# Interface edits in a minibinder against a Pseudomonas EthD domain protein

The target was an EthD domain-containing protein from Pseudomonas. Its site combined a helical surface, bearing both nonpolar and polar side chains, with an adjacent strand. The starting design, a 93-residue minibinder, faced this site with three strands.

Target sequence: MYKLVVMYPQPDDPQAFIDYYESRHLPSLKALPGLVAASYGRIDDPASSWFVIFEALFADQMAMQAALQSNAGLALAKDIPNYSPLGANLIAFAVHELPCQS

Starting binder: GEDEDEDRFVVLIFNKNGQIQLYHLTEKELKELIKELKESKDVQSIKIARTKKKKDSAQPMDIEAEDEDGKRLRFKFKDDDGEVFEFEIEVEN

Backbone model:
Amino acid sequence: MYKLVVMYPQPDDPQAFIDYYESRHLPSLKALPGLVAASYGRIDDPASSWFVIFEALFADQMAMQAALQSNAGLALAKDIPNYSPLGANLIAFAVHELPCQS
Amino acid sequence: GEDEDEDRFVVLIFNKNGQIQLYHLTEKELKELIKELKESKDVQSIKIARTKKKKDSAQPMDIEAEDEDGKRLRFKFKDDDGEVFEFEIEVEN
């Protein structure tokens, strides 16, 4: 498994960010090829450098790169300035599952 | 506003170490990024797509670098709509 994490900085207008993100941006995820699972969360601490964290799971690094370079992946990337004018930061890594969860 | 009519680009850089960089750039900023990428040994691949079209801008882009004789890099590429972009940038010594 391979994970992509997208981190969004604090926006000038948090409500506008969330309204667009949830109603306009996130629905486009269903067109993204190879997506195994996805989730996002709003950071509780308003003093954090980050406002929202998005996570996407893929079978491997090749599947993630193909998704990001696809028409659907590019459309999602092109849409970011509509709700996050300060952009986004991307981090990716191989997933090592742990047998004990608590 | 008037900023909404400028050509803008999304750029995805896939580095050899597995890192991914995403930029939303004007044409000027894209040219500056390409200068930096010329010096980088860490880049595996680059994907560039225009996020907003401007009718009178007909510069195809298919990346092609010329460095030995001058202070200019020439590149061109084809975007997702099949349009080809070509432009030159100056490289400082």

All structures were generated by modelling, and every effect on binding was predicted from them rather than measured. Each round edited the best design so far, called the template.

## Strand 1 and the loops

Round 1 combined L12F, S57D and D80E, and the modelled interface improved. On binder strand 1, Leu12 had met target Leu68, whereas Phe12 also reached Leu74 and Ala77. Neither loop position held a steady target contact before or after, and binder Leu22 lost contact with target Ile80. The larger ring plausibly covered the nonpolar helical patch better, although its effect was not isolated. All three edits entered the template.

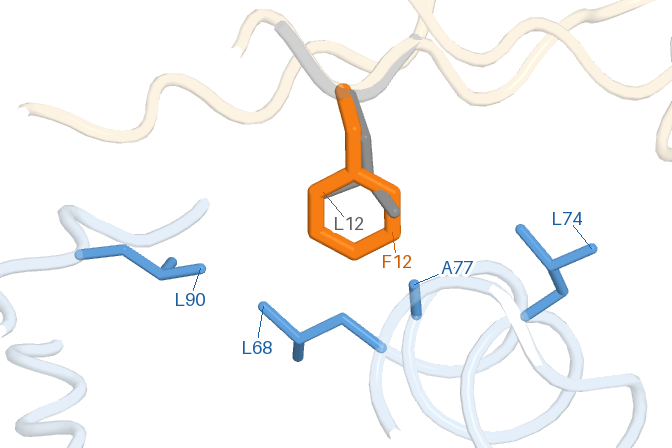
L12F, with the old side chain in gray, the new one in orange, and target Leu68, Leu74, Ala77 and Leu90 in blue. Only one of the repeated predictions is pictured each time, with dashes for its possible hydrogen bonds; the discussion ignores those that don't recur across predictions.

Round 2 tested F14I, which the calculation strongly disfavored. Phe14, further along binder strand 1, had rested against target Gln65, Leu68 and Gln69, while the variant could not be placed reliably. This template may have depended on the broad ring, which a smaller, branched side chain could not replace.

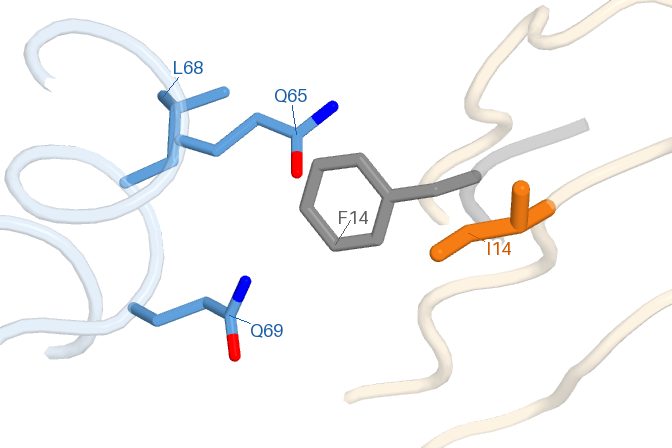
F14I laid onto the earlier design's pose, beside target Gln65, Leu68 and Gln69.

With V10I, D56N and A58F in round 3, the modelled interface deteriorated sharply. Binder Val10 on strand 1 had touched target Ala77 and Lys78, and the two loop positions had lacked steady contacts. The variant's pose was uncertain, and no single edit could be blamed.

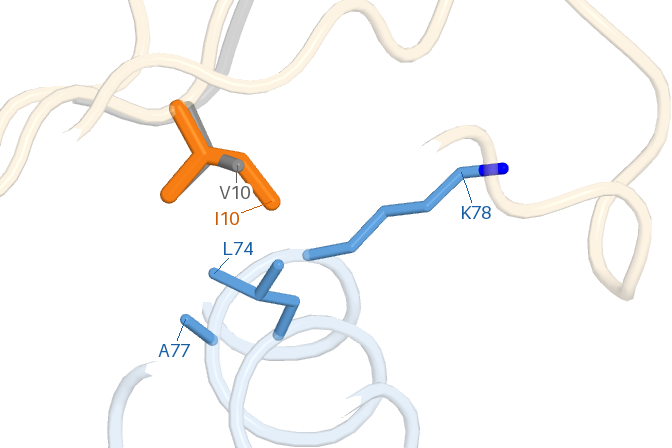
V10I near target Leu74, Ala77 and Lys78.

Round 4 made A58F alone, and the calculation disfavored it. A large ring replaced a loop alanine that had no steady partner, and no dependable pose emerged to explain the result. The decline was smaller than in round 3, suggesting that V10I, D56N or both had added to that loss. The round 1 template remained.

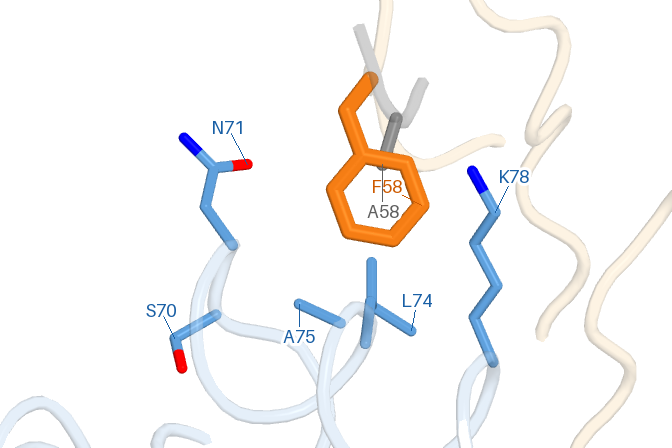
A58F beside target Asn71, Leu74, Ala75 and Lys78.

## Strand 3 and the adjoining loop

In round 5, K47I was paired with A58F, and the modelled interface improved. On binder strand 3, Lys47 had contacted target Gln69 and Leu74, whereas Ile47 met Leu68 and Gln69. Binder Phe58 now lay across target Asn71, Leu74, Ala75 and Lys78.

Other contacts shifted too. Binder Val10 traded target Ala77 for Leu74, and binder Phe14 traded target Gln69 for Met64. A backbone hydrogen bond formed between binder Gly18 and target Ala92, while one between binder Arg50 and target Lys78 disappeared. Replacing the long, charged lysine may have freed target Leu74 for the ring, but K47I was never tested without A58F. Both edits were carried forward.

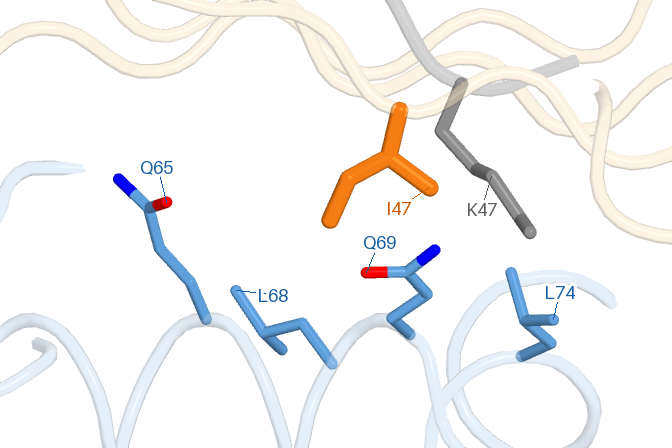
K47I with target Gln65, Leu68, Gln69 and Leu74.

The edit in round 6, K52D, was disfavored. The backbone of binder Lys52 had hydrogen-bonded to target Lys78. Asp52 kept no steady contact, and binder Thr51 also lost its hydrogen bond to that lysine. An acid near a lysine might seem attractive, but here it appeared to disturb the local geometry, and it was not kept.

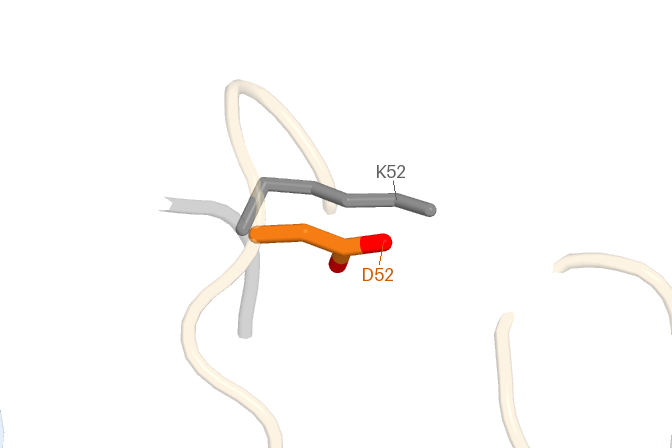
K52D, with no target residue close enough to be drawn.

## Around target Met64

Round 7 introduced I20Y, and the modelled interface deteriorated markedly. Ile20 on binder strand 2 had nestled against target Met64 and Leu90, pairing its backbone with that of Leu90. The variant had no reliable placement. Tyrosine was probably too bulky or too polar for this nonpolar junction of helix and strand.

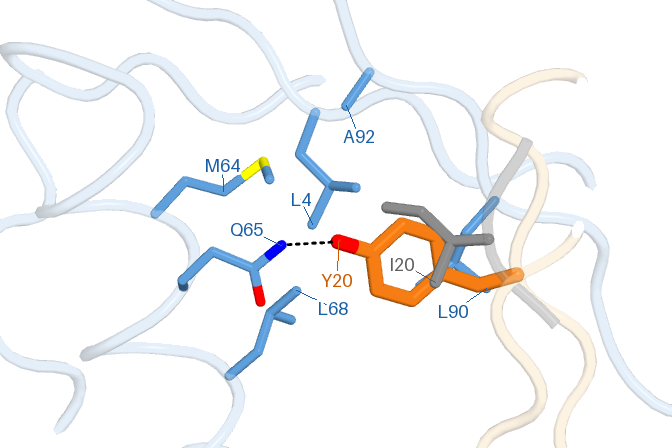
I20Y among target Leu4, Met64, Leu68, Leu90 and Ala92.

Round 8 brought together F14A, Q44T and A49V, a set the calculation strongly disfavored. Binder Phe14 had covered target Met64, Gln65 and Leu68. On strand 3, binder Gln44 had hydrogen-bonded to target Gln61, and binder Ala49 had touched target Leu74. Removing the ring, shortening the polar side chain or crowding the alanine's position could each have contributed, but the pose was too uncertain to tell. The template was unchanged.

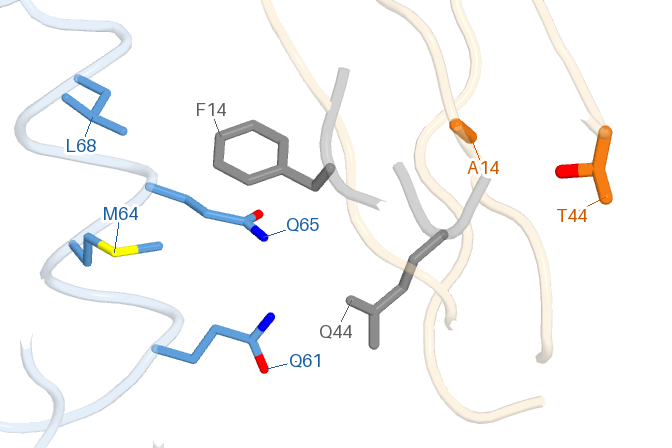
F14A and Q44T laid onto the earlier design's pose, near target Gln61, Met64, Gln65 and Leu68.

## Along the target's helical face

Round 9 applied V10I alone, and the calculation favored it. Like the valine before it, binder Ile10 contacted target Leu74 and Lys78, so its extra carbon may have filled the same space more closely. The edit had belonged to the disfavored set in round 3, but with other edits and on a template lacking Ile47. This time it was retained.

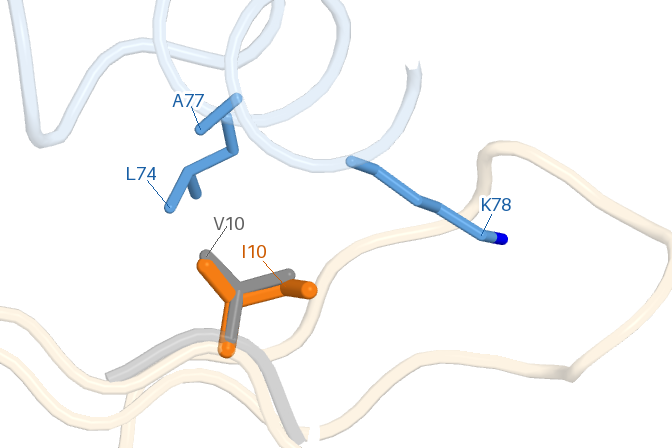
V10I beside target Leu74, Ala77 and Lys78.

With P60V in round 10, the modelled interface improved. Pro60 in the binder loop had only grazed target Gln69, and Val60 grazed Gln69 and Leu74. Such marginal contacts explained little, though removing proline's backbone constraint may have let the loop settle. Val60 joined the template.

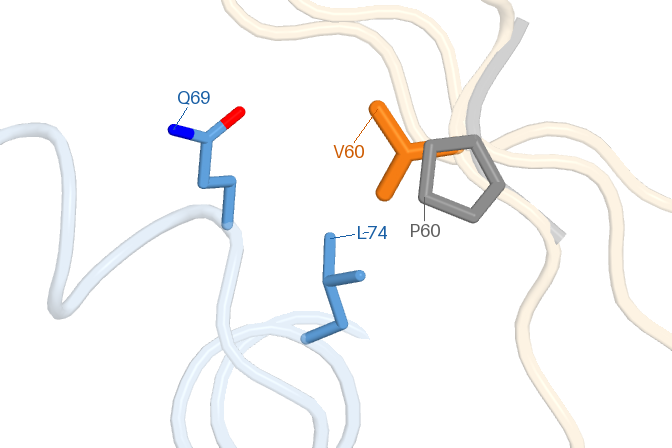
P60V near target Gln69 and Leu74.

Round 11 repeated F14I and left the modelled interface about level. Binder Phe14 had met target Met64, Gln65 and Leu68, of which Ile14 kept only Gln65. However, binder Phe12 gained contact with target Leu90, and binder Ser45 hydrogen-bonded to target Gln65. These gains, or the edits adopted since round 2, may have made the ring less essential. The template kept Phe14.

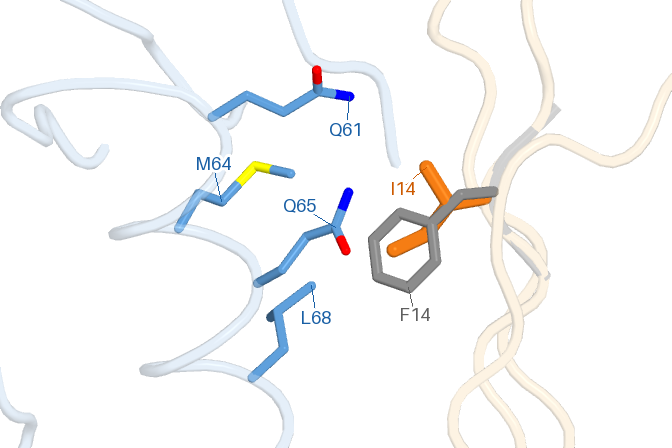
F14I with target Gln61, Met64, Gln65 and Leu68.

## Target Lys78 and the interface margins

In round 12, T51D caused the modelled interface to deteriorate. Binder Thr51 had both touched and hydrogen-bonded to target Lys78. Asp51 stayed in contact and formed a salt bridge, but the backbone bond from binder Lys52 to that lysine was lost. Binder His24 also shifted from target Lys78 toward Ala77, and binder Gln19 left target Ile91. The charge pair apparently did not repay these changes, so Thr51 stayed.

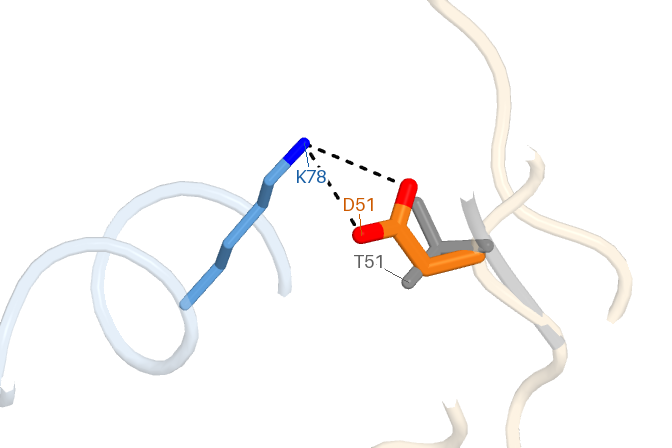
T51D beside target Lys78.

Round 13 tested N15K, with no appreciable change in the calculation. Neither side chain at this strand 1 position engaged the target steadily, which probably explained the tolerance. Binder Gln19 lost contact with target Ile91 at no evident cost. The edit was not adopted.

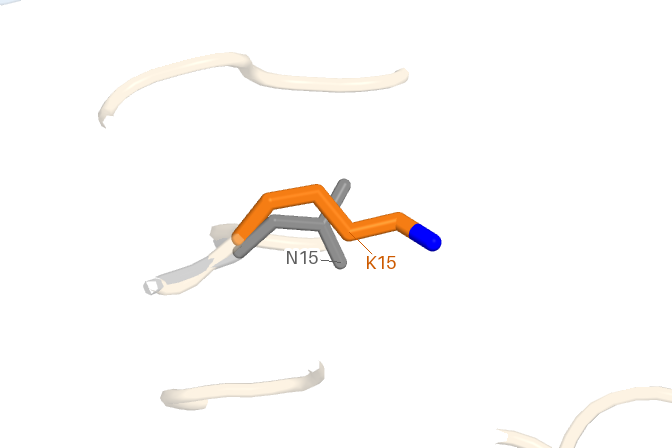
N15K, with no target residue near enough to be shown.

## Strand 2

H24Y, in round 14, was essentially neutral. Binder His24 had hydrogen-bonded to the backbone of target Ala77 and leaned against Lys78 and Pro81. Tyr24 retained only the Lys78 contact, suggesting that the histidine's hydrogen bond was dispensable. The template stayed as it was.

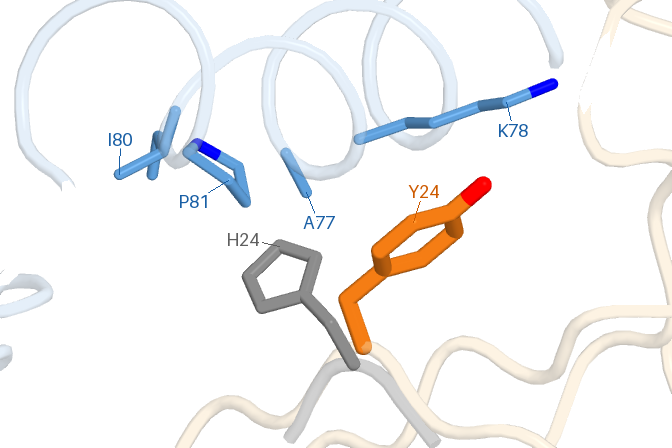
H24Y with target Ala77, Lys78, Ile80 and Pro81.

Round 15 combined H24L, S45H and T51D, which the calculation neither favored nor disfavored. Binder Leu24 kept the contacts with target Lys78 and Pro81 without the hydrogen bond, while binder His45, like the serine, only brushed target Gln65. Binder Asp51 again formed its salt bridge as the backbone bond from binder Lys52 disappeared. In addition, binder Ile10 parted from target Lys78, and binder Leu22 from target Leu90. The companion edits seemed to offset T51D, but the contacts did not show how. None was retained.

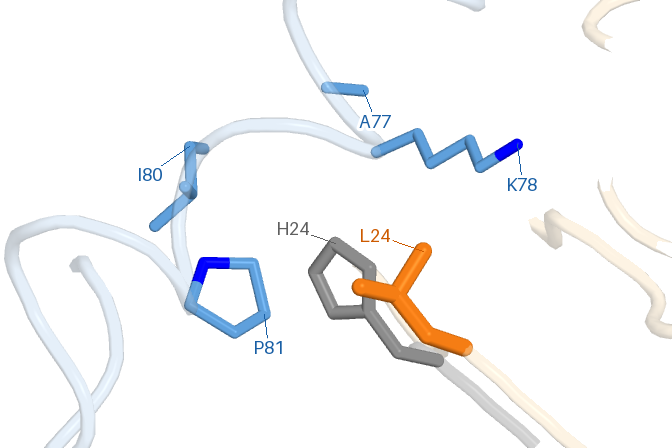
H24L near target Ala77, Lys78, Ile80 and Pro81.

Round 16 made L22Q, and the modelled interface deteriorated greatly. Binder Leu22 had sat against target Ala77 and Leu90, whereas Gln22 merely skimmed these and Ile80. Binder Gln19 lost target Ile91, and binder Gln44 lost its hydrogen bond to target Gln61. A polar amide probably suited this nonpolar patch poorly and loosened the wider interface. Leu22 was kept.

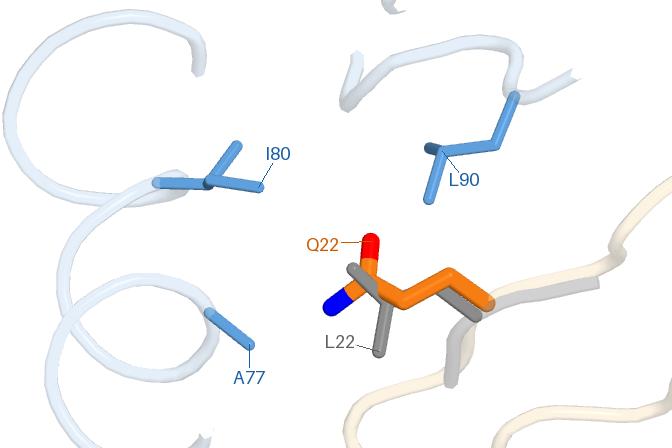
L22Q beside target Ala77, Ile80 and Leu90.

## The whole interface

The best design was the template from round 10, carrying V10I, L12F, K47I, S57D, A58F, P60V and D80E. The calculation strongly favored it over the start, and its interface was predicted with confidence.

Final binder: GEDEDEDRFIVFIFNKNGQIQLYHLTEKELKELIKELKESKDVQSIIIARTKKKKDDFQVMDIEAEDEDGKRLRFKFKDEDGEVFEFEIEVEN

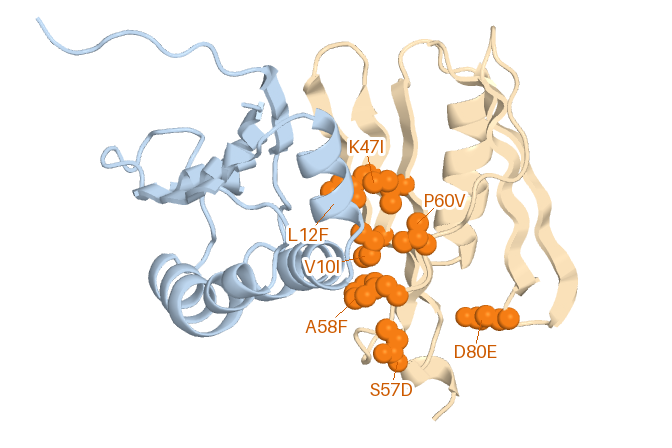
The final complex, with the target in pale blue, the binder in pale orange and side chains that differ from the start as orange spheres.

The predictions favored nonpolar coverage of target Met64, Leu68, Leu74, Ala77 and Leu90. Aliphatic Ile20 and Leu22 on the binder gave the clearest evidence, and isoleucine was preferred to valine at position 10 in the later template. Binder Phe12, and Ile47 together with Phe58, were favored within combined edits. Phenylalanine was the safer choice at binder position 14, although the later template tolerated isoleucine.

Around this core, the favored models paired the backbone of binder Gly18 and Ile20 with target Ala92 and Leu90, and linked binder Gln44 to target Gln61. They held target Lys78 through binder Thr51, the backbones of Lys52 and Lys55, and a salt bridge from Asp56. Binder positions 15 and 24 accepted the substitutions tried. The predictions argued against tyrosine at binder position 20, glutamine at 22, a lone aspartate edit at 51 or 52, and phenylalanine at 58 while lysine remained at 47.